# Reshaping a Three-Sided Grip: A Minibinder against a DUF6984 Domain

The target is a DUF6984 domain-containing protein from Xanthomonas, and the binder is a 76-residue minibinder.

Target sequence: MNAAERSRARLREVAAVISFNLNSSHLSMGFNMRPLHAFERSLIQKVADLIPGPAGVVLRYDVDNASAVDCSSDYSKVLFIIDGYEIPPYHGQCHFPVEIRALDSDGGELTVIIYSDSNGRLFELEVIRWDGKAVIDPRRDTLDFY

Starting binder sequence: SAEERFIADLARELSALGPGATELDADRVISRVFRRNLRQAFARGAFSDATKEDFLDLYRLIKRHSDELLRLFLDQ

Structure prediction before any mutation:
């Protein structure tokens, strides 16, 4: 049994335990927007260059036309608003197919995930620190893409 | 395992969301539970590169299917 099949079986287990109603909502309304940080722009531009075909072209456009909204005090969860683009109703998130690793300023190990919405457009950046501590200042010179 | 604990904790905390909870509330729970489980698993010395990849695969799968997950709990 491959990893994807095991993951689906685990998802079914979670589904069997949970029983609440949920309504879709759109995030971006009324939040303070900021320009992308150099770290954010550089890593997303690199990911766009690594993705072949139309999806990479669209991501390059999106990163060049996005503003950021912070969802955490340590800048480890960032939502993007693309100029002239209306975000569709939420239907879960996919991720772009490039693995990203880095080191924090104190040497802590980081993984970066870039998510897309249901239309494949740039939606969220998440920085995960593997020791569970808050993100400090990721070192751009340590970014590694797979 | 860290994955089993994550699934169990997630099920408990999603089940504790009240009526009127949104998909954003669910996303916040998913992220919070994942990050807490990272800290606990790291403290136990659980993470090789291979186990990190498996744990990330599970997290990404949950985020991809969060809408479907929540719909399944609307089933009477």

Every structure and every outcome below is a prediction model's view of the interface, computed and not measured in a laboratory.

## 1. A11S

Outcome of A11S: the mutant is predicted to leave the complex with the target about as stable as before. A11 sits on helix 1 of the binder, where its small methyl side chain rests against the target's I18. Serine is nearly the same size but polar, and S11 keeps no lasting contact with the target. Nearby, the binder's L24 now rests on the target's Y90 and D27 hydrogen-bonds to it, while E23 loses L22 and L69 loses L11. A plausible reading is that one small contact at the edge matters little. The swap is not carried forward, and the starting design remains the running best.

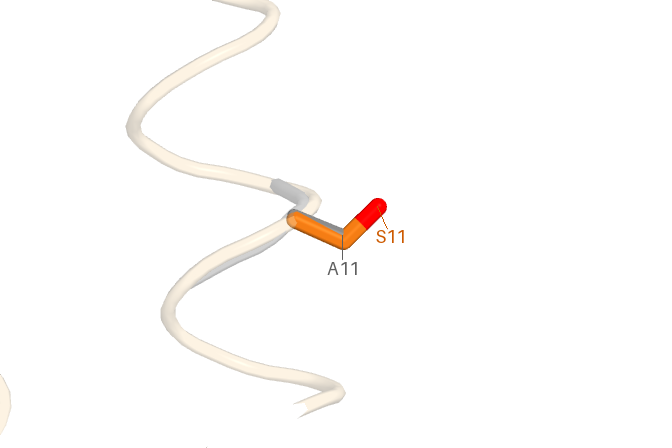
A11S on binder helix 1, with the old side chain in gray and the new one in orange; no target residue, which would be blue, is close enough to be drawn. In every panel, a dashed line is a polar contact in that particular model; a bond that most other predictions lack is treated as absent in the text.

## 2. R28Q + R60L

Here R28Q + R60L is examined. Binding to the target is predicted to be enhanced by the pair. R28, on helix 2, touches nothing on the target; Q28 rests against I18 and N21. R60, on helix 3, lies along the target's H95 and forms a salt bridge with E99. L60 gives up that charge pair but keeps H95 and adds I113 and Y115. The binder also shifts its pose, so that L24 and D27 both reach Y90, while R35 loses a hydrogen bond to the backbone of S76. Leucine plausibly suits the greasy side chains of I113 and Y115 better than a charged arginine does, but the two swaps come together and neither can be given the credit. Both are carried forward in the new running best.

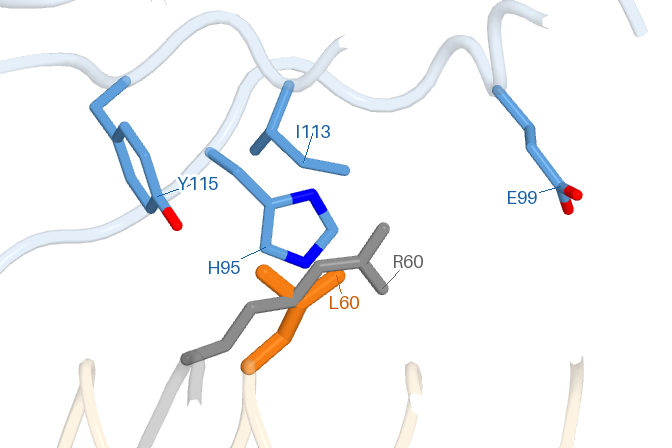
R60L on binder helix 3, with the target's H95, E99, I113 and Y115.

## 3. F47H + L56A

F47H + L56A is predicted to leave the binder's hold on the target far looser than in the running best. F47 lies in the loop before helix 3 and presses its aromatic ring on the target's W130. L56, on helix 3, covers both I113 and W130. Histidine is smaller and more polar than phenylalanine, and alanine is much shorter than leucine. With both in place, the model finds no placement of the binder that it trusts, so no new contacts can be read. The likely cause is the loss of nonpolar bulk around W130, though the pair does not show which position matters more. Neither swap is kept.

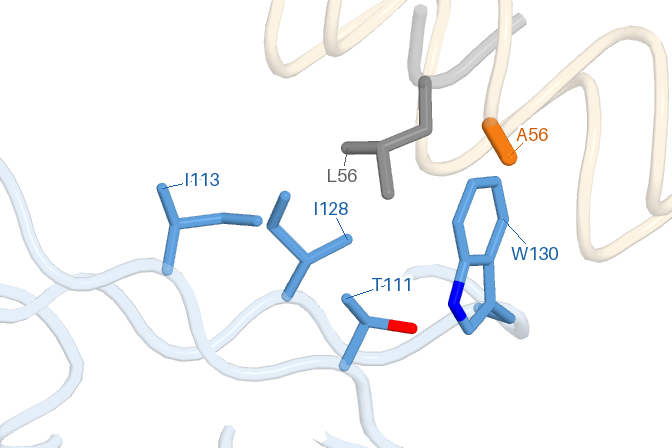
L56A laid onto the earlier design's pose, with the target's T111, I113, I128 and W130.

## 4. S66P

Here S66P is predicted to raise binding. S66 stands at the start of helix 4 and, in the running best, only grazes the target's Y90 and G92. Proline replaces the small hydroxyl side chain with a compact nonpolar ring, and P66 settles against G92. Contacts elsewhere improve too: the binder's E23 hydrogen-bonds to H91, L38 reaches I128, and K63 lies against Q93. Because this is a single swap, the gain belongs to it. Proline's rigid ring may help to hold this end of the helix in place. P66 joins Q28 and L60 in the new running best.

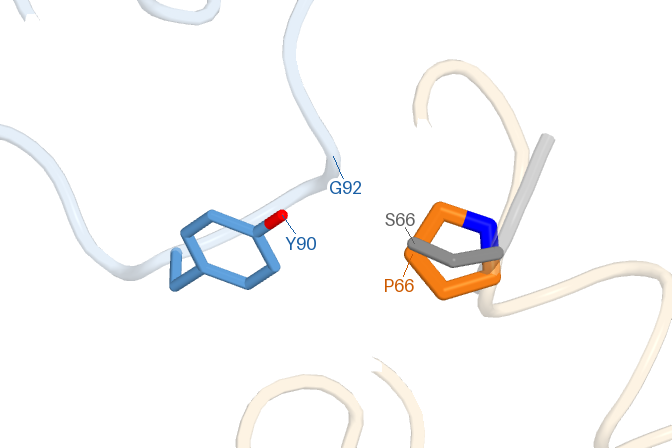
S66P at the start of binder helix 4, with the target's Y90 and G92.

## 5. K63E

Outcome of K63E: the mutant is predicted to destabilize the complex with the target severely. K63 sits on helix 3, where its side chain lies against the target's Q93 and Y115 and its backbone hydrogen-bonds to the backbone of Q93. It is also close to the target's K77, a like charge that might seem to invite an acid here. Yet with E63 the model no longer commits to a binding pose. The target also carries E124 in this area, which K63 paired with in the starting design, so losing the positive charge is a possible reason. The swap is dropped.

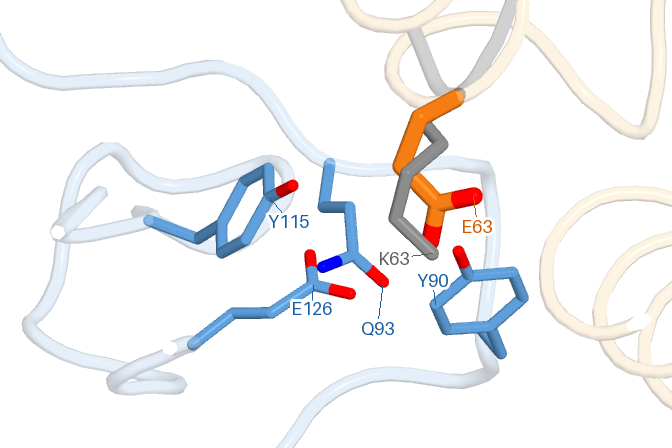
K63E laid onto the earlier design's pose, with the target's Y90, Q93, Y115 and E126.

## 6. R39Y + D67E

Here R39Y + D67E is examined. Binding to the target is predicted to be greatly diminished by the pair. R39, on helix 2, makes only light contact with the target's D131 and G132. D67, on helix 4, has no lasting contact, and glutamate keeps its negative charge while adding length. Tyrosine removes the positive charge near D131, which may be part of the cost. Even so, contacts this slight do not really explain so large a loss, and the mutant yields no dependable pose to inspect. The running best stands.

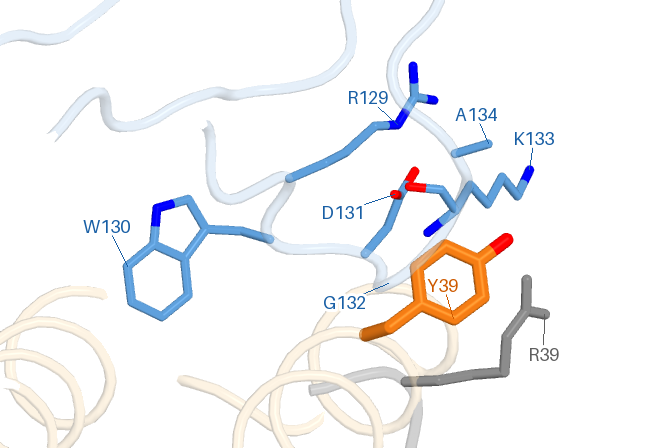
R39Y laid onto the earlier design's pose, with the target's R129, W130, D131, G132, K133 and A134.

## 7. F42M + Y59K

F42M + Y59K is predicted to leave the binder's hold on the target far looser than in the running best. F42, near the end of helix 2, rests on the target's W130 and D131; M42 keeps only D131. Y59, on helix 3, hydrogen-bonds to E126 and lies against both E126 and I128. K59 exchanges this for a salt bridge with E126 and no longer covers I128. The pose moves, and the binder's L24 loses V17, R35 loses its salt bridge with E126, and L38 loses I128. One new charge pair apparently does not repay the lost nonpolar cover. The two swaps remain unseparated, and neither is kept.

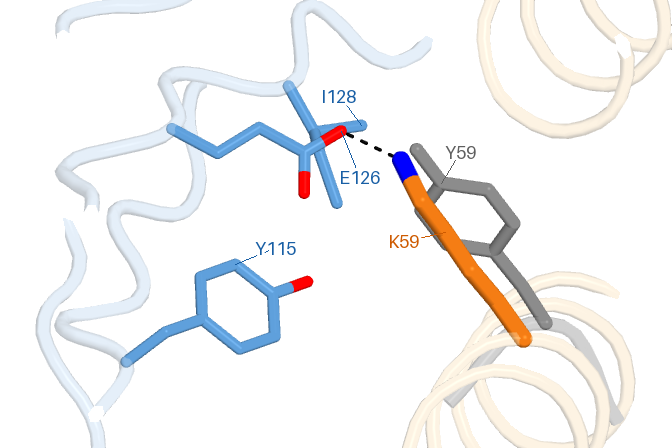
Y59K on binder helix 3, with the old binder laid onto the new pose and the target's Y115, E126 and I128.

## 8. F47H + P66F

Here F47H + P66F is predicted to lower binding by a wide margin. F47 starts on the target's W130 and P66 on G92. After the swaps, neither H47 nor F66 has a steady contact with the target. The binder takes up a different pose in which L14 meets I18 and D27 forms a salt bridge with K77, though D27 also comes near the like-charged E124. E23 loses H91 and L24 loses V17. Phenylalanine is much bulkier than proline and may not fit the space beside G92, but the histidine could equally be to blame. The running best keeps F47 and P66.

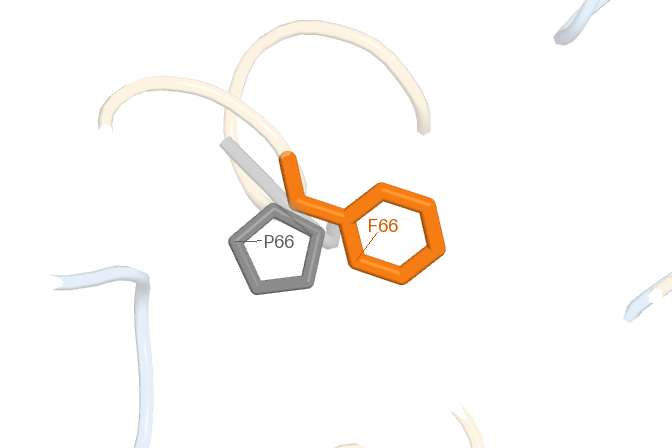
P66F on binder helix 4, with the old binder laid onto the new pose; no target residue is close enough to be drawn.

## 9. L56V

Outcome of L56V: the mutant is predicted to destabilize the complex with the target severely. This swap shortens one nonpolar side chain on helix 3 and changes nothing else. L56 spans the target's I113 and W130, whereas V56 touches only W130. The pose shifts, and new salt bridges appear from the binder's D27 to K77 and from K63 to E124. In exchange, E23 lets go of H91 and L24 of V17. Valine is as nonpolar as leucine but smaller, so the likely lesson is one of size: it no longer fills the space beside I113. L56 stays.

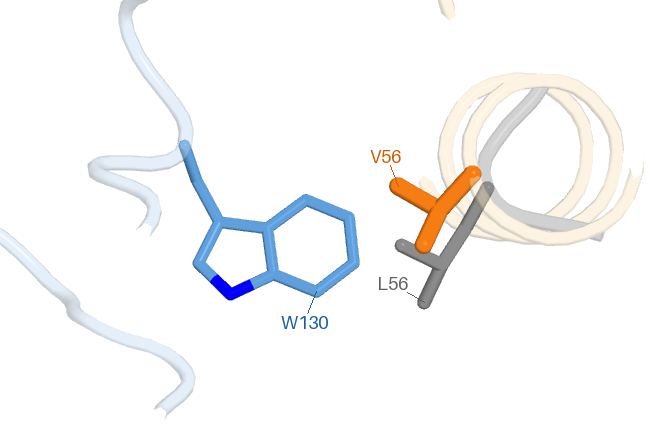
L56V on binder helix 3, with the old binder laid onto the new pose and the target's W130.

## 10. D49S + L60F

Here D49S + L60F is examined. Binding to the target is predicted to be greatly diminished by the pair. D49, at the start of helix 3, lightly touches the target's R101, and S49 does not. F60 still lies against H95, I113 and Y115, exactly the residues that L60 meets. The pose nevertheless changes: D27 gains a salt bridge with K77 and a hydrogen bond to Q93, and L14 reaches I18, while E23 loses H91 and L24 loses V17. Removing a negative charge near R101 may hurt, and so may the larger ring at position 60; the contacts do not decide between them. Both swaps are dropped.

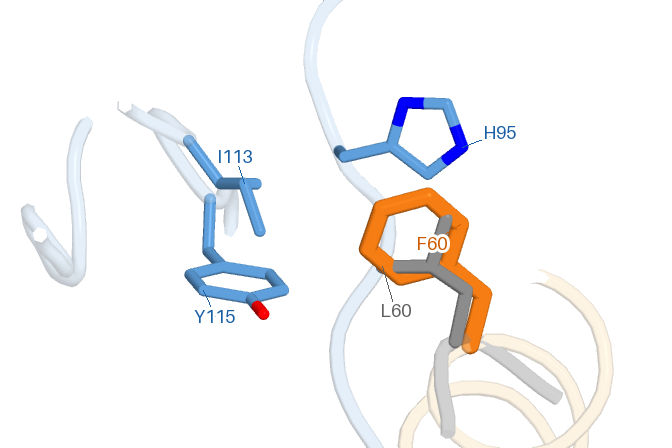
L60F on binder helix 3, with the old binder laid onto the new pose and the target's H95, I113 and Y115.

## 11. R39L + K63L

R39L + K63L is predicted to leave the binder's hold on the target far looser than in the running best. Both swaps replace a long, positively charged side chain with a nonpolar one. R39 brushes D131 and G132 on the target, while K63 lies on Q93 and Y115. With both leucines, the modelled complex has no reliable arrangement. Losing two positive charges opposite a target surface with several acids is a reasonable explanation, but the pair leaves each share unknown. R39 and K63 are retained.

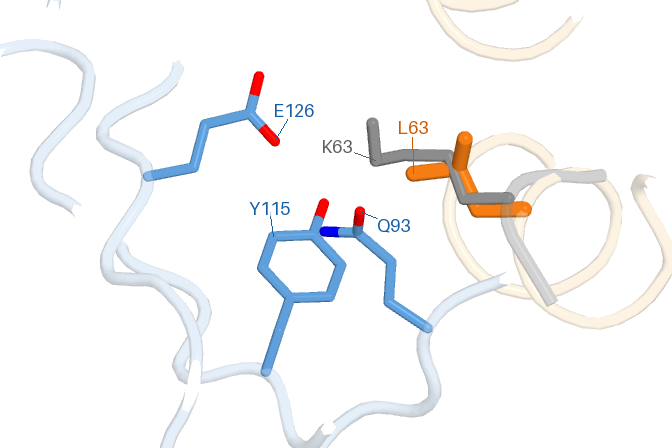
K63L laid onto the earlier design's pose, with the target's Q93, Y115 and E126.

## 12. Y59E + P66L

Here Y59E + P66L is predicted to lower binding by a wide margin. Y59 hydrogen-bonds to the target's E126 and covers I128, and P66 rests on G92. Glutamate at position 59 would place a negative charge next to E126, where like charges repel, and that is the most likely source of trouble. Leucine at position 66 is nonpolar, like proline, but longer and more flexible. No pose is predicted with confidence, so the new contacts are unknown and the blame cannot be divided. The running best is unchanged.

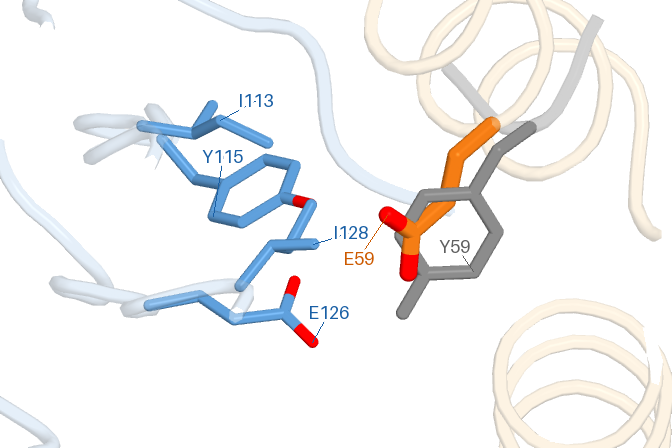
Y59E laid onto the earlier design's pose, with the target's I113, Y115, E126 and I128.

## 13. K63Y

Outcome of K63Y: the mutant is predicted to destabilize the complex with the target severely. K63 again starts on the target's Q93 and Y115, with its backbone bonded to that of Q93. Tyrosine could in principle stack on Y115, and it removes the charge that sits near K77. Neither feature rescues the mutant, for which the model offers no convincing pose. As with glutamate here, the missing positive charge is a possible cause. Lysine stays.

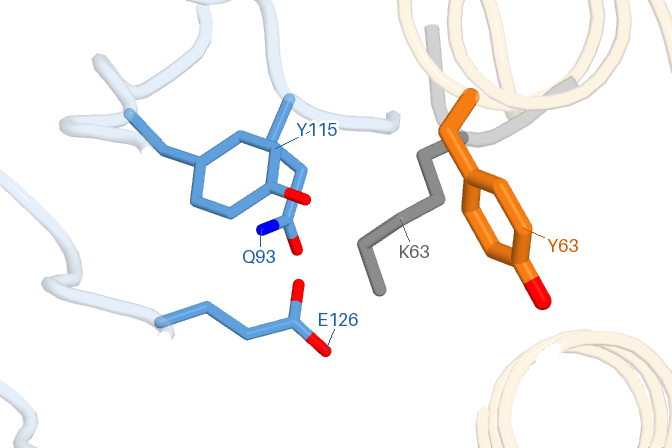
K63Y laid onto the earlier design's pose, with the target's Q93, Y115 and E126.

## 14. F42S

Here F42S is examined. Binding to the target is predicted to be essentially unaffected by it. F42 covers the target's W130 and D131, and the small, polar S42 keeps only D131. The neighbors rearrange: the binder's F34 now reaches W130, D27 pairs with K77, and R35 exchanges its salt bridge with E126 for one with D74. R35 also loses a hydrogen bond to S76, and L38 loses I128. F34 may make up for the lost ring on W130. With no gain, the swap is not adopted and F42 remains.

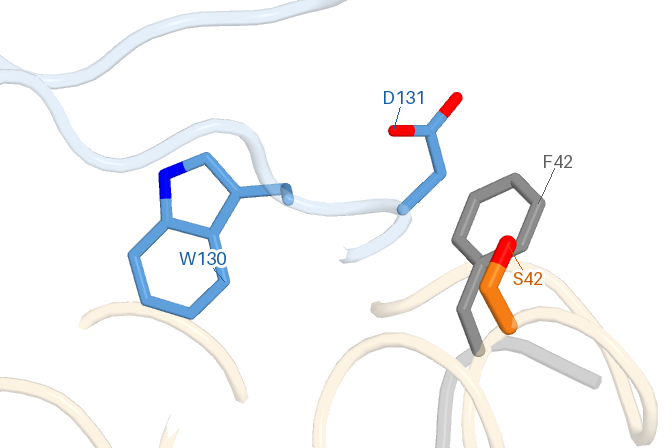
F42S on binder helix 2, with the target's W130 and D131.

## 15. F47H + K63Q

F47H + K63Q is predicted to leave the binder's hold on the target far looser than in the running best. F47 contributes its ring to W130, and K63 lies on Q93 and Y115. Glutamine is close to lysine in length and still polar, but it has no charge. The mutant gives no pose worth interpreting. The loss fits a need for positive charge at position 63, yet the histidine at 47 may be responsible instead. Neither swap is kept.

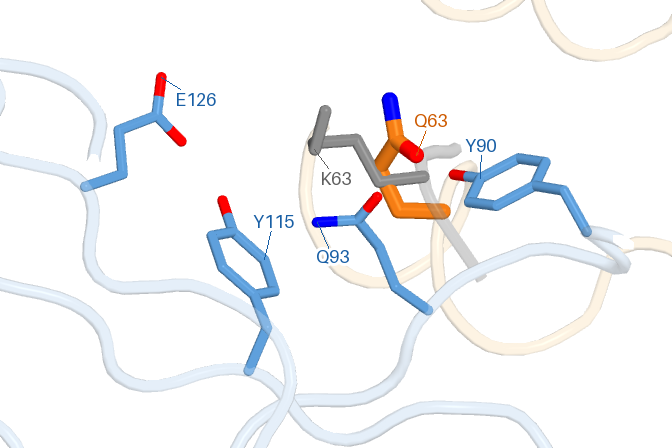
K63Q laid onto the earlier design's pose, with the target's Y90, Q93, Y115 and E126.

## 16. R36E + L74A

Here R36E + L74A is predicted to raise binding. R36, on helix 2, and L74, near the end of helix 4, have no lasting contact with the target, and neither do E36 and A74. One swap reverses a charge and the other trims a nonpolar side chain. The contacts therefore do not explain the gain, and the pair does not show which swap brings it. Both are carried forward, joining Q28, L60 and P66 in the new running best.

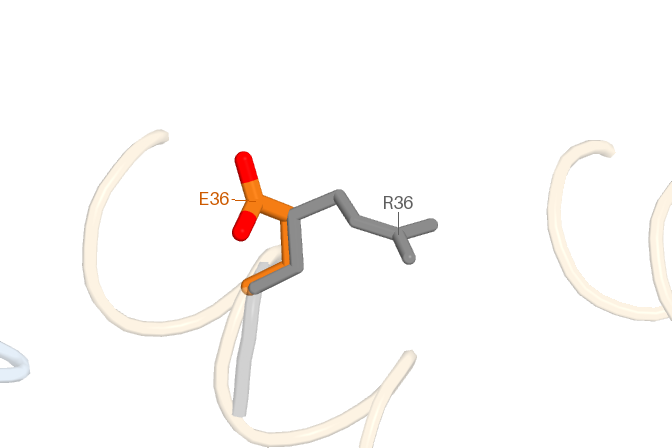
R36E on binder helix 2; no target residue is close enough to be drawn.

## 17. L24R + P66Y

Outcome of L24R + P66Y: the mutant is predicted to destabilize the complex with the target. L24, on helix 2, nestles against the target's V17 and Y90, while R24 only brushes L27. P66 leaves G92, and Y66 lies on Y90 instead. As the pose shifts, helix 1 of the binder moves in, with I7 on V14, A11 on V17 and L14 on I18, but E23 loses H91 and D27 no longer lies against Y90. A charged arginine is probably a poor replacement for leucine beside V17, although the tyrosine may share the blame. Both swaps are dropped.

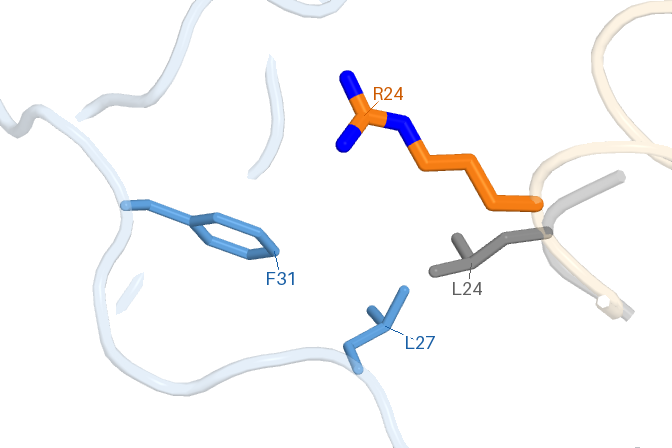
L24R on binder helix 2, with the old binder laid onto the new pose and the target's L27 and F31.

## 18. D27S + F42S

Here D27S + F42S is examined. Binding to the target is predicted to be essentially unaffected by the pair. D27, on helix 2, hydrogen-bonds to the target's Y90 and lies against it, and S27 does both as well. S42 gives up W130 and keeps D131, while F34 moves onto W130. Serine, like aspartate, can hydrogen-bond, which may be why position 27 tolerates losing its charge. The running best remains as it was.

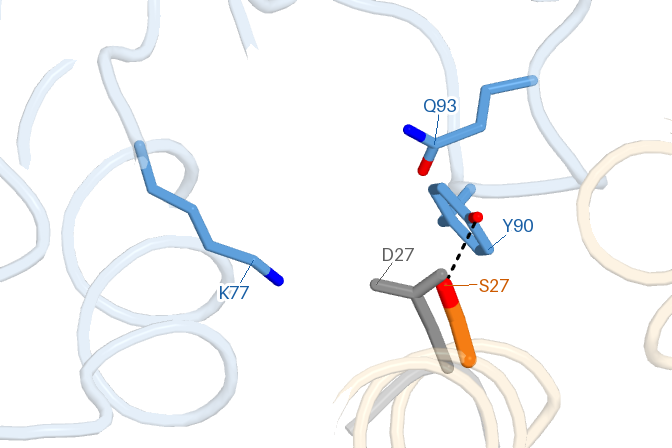
D27S on binder helix 2, with the target's K77, Y90 and Q93.

## 19. L38H + F42Q

L38H + F42Q is predicted to leave the binder's hold on the target looser than in the running best. L38, on helix 2, covers I128 and W130. H38 still touches both and adds a hydrogen bond to the backbone of W130, and Q42 keeps W130 and D131. F34 and F55 also gain W130, and R39 gains G132. Against this, R35 loses hydrogen bonds to S76 and to the backbone of V127, and Y59 loses I128. Putting more polar side chains on a largely nonpolar patch may be the cost, but the swaps are not separated. Neither is adopted.

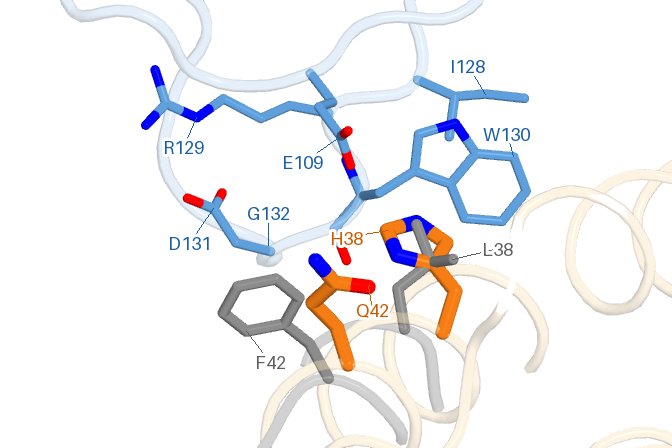
L38H + F42Q on binder helix 2, with the target's E109, I128, R129, W130, D131 and G132.

## The best design

The best design carries R28Q, R60L, S66P, R36E and L74A, and is predicted to bind far better than the starting design.

Final binder sequence: SAEERFIADLARELSALGPGATELDADQVISRVFRENLRQAFARGAFSDATKEDFLDLYLLIKRHPDELLRLFADQ

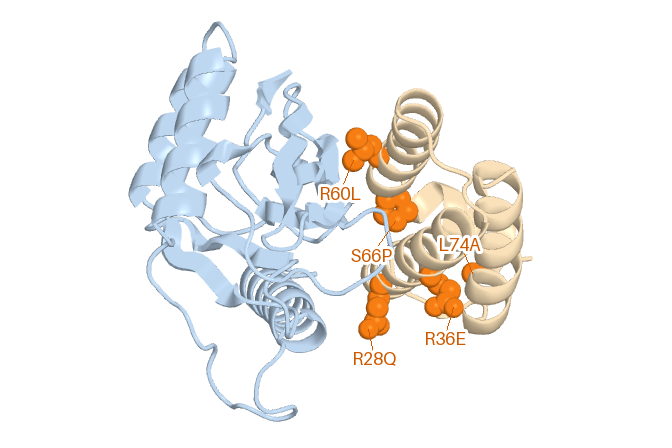
The whole final complex, with the target in pale blue, the binder in pale orange, and the side chains that differ from the start as orange spheres.

## What this target wants from a binder

The predictions favor a nonpolar core on helices 2 and 3, set against the target's I113, I128 and W130. Position 56 has the clearest demand: it wants leucine, since valine alone is costly. Leucine at 60 suits H95, I113 and Y115, though it arrived with Q28, and phenylalanine there was tried only alongside D49S. F47 is best left aromatic, as histidine fails in every pair that includes it. L24 and L38 also look best left nonpolar, again on paired evidence.

Around this core, charge matters. Position 63 favors lysine: glutamate and tyrosine each fail alone, and leucine and glutamine fail in pairs. R35 and K52 pair with the target's E126 and E109, and D49 with R101. Tyrosine at 59 serves both E126 and I128, while lysine and glutamate there appear only in losing pairs. Arginine at 39 is likewise the safer choice.

At position 66, proline beats serine outright; bulkier side chains lose, though always with a partner. Positions 11 and 42 tolerate serine, and 27 does so alongside S42. The gain from E36 and A74 is a reminder that residues away from the interface can matter for reasons the contacts do not show. Above all, the predictions advise against shortening L56, removing the charge of K63, or placing an acid beside E126.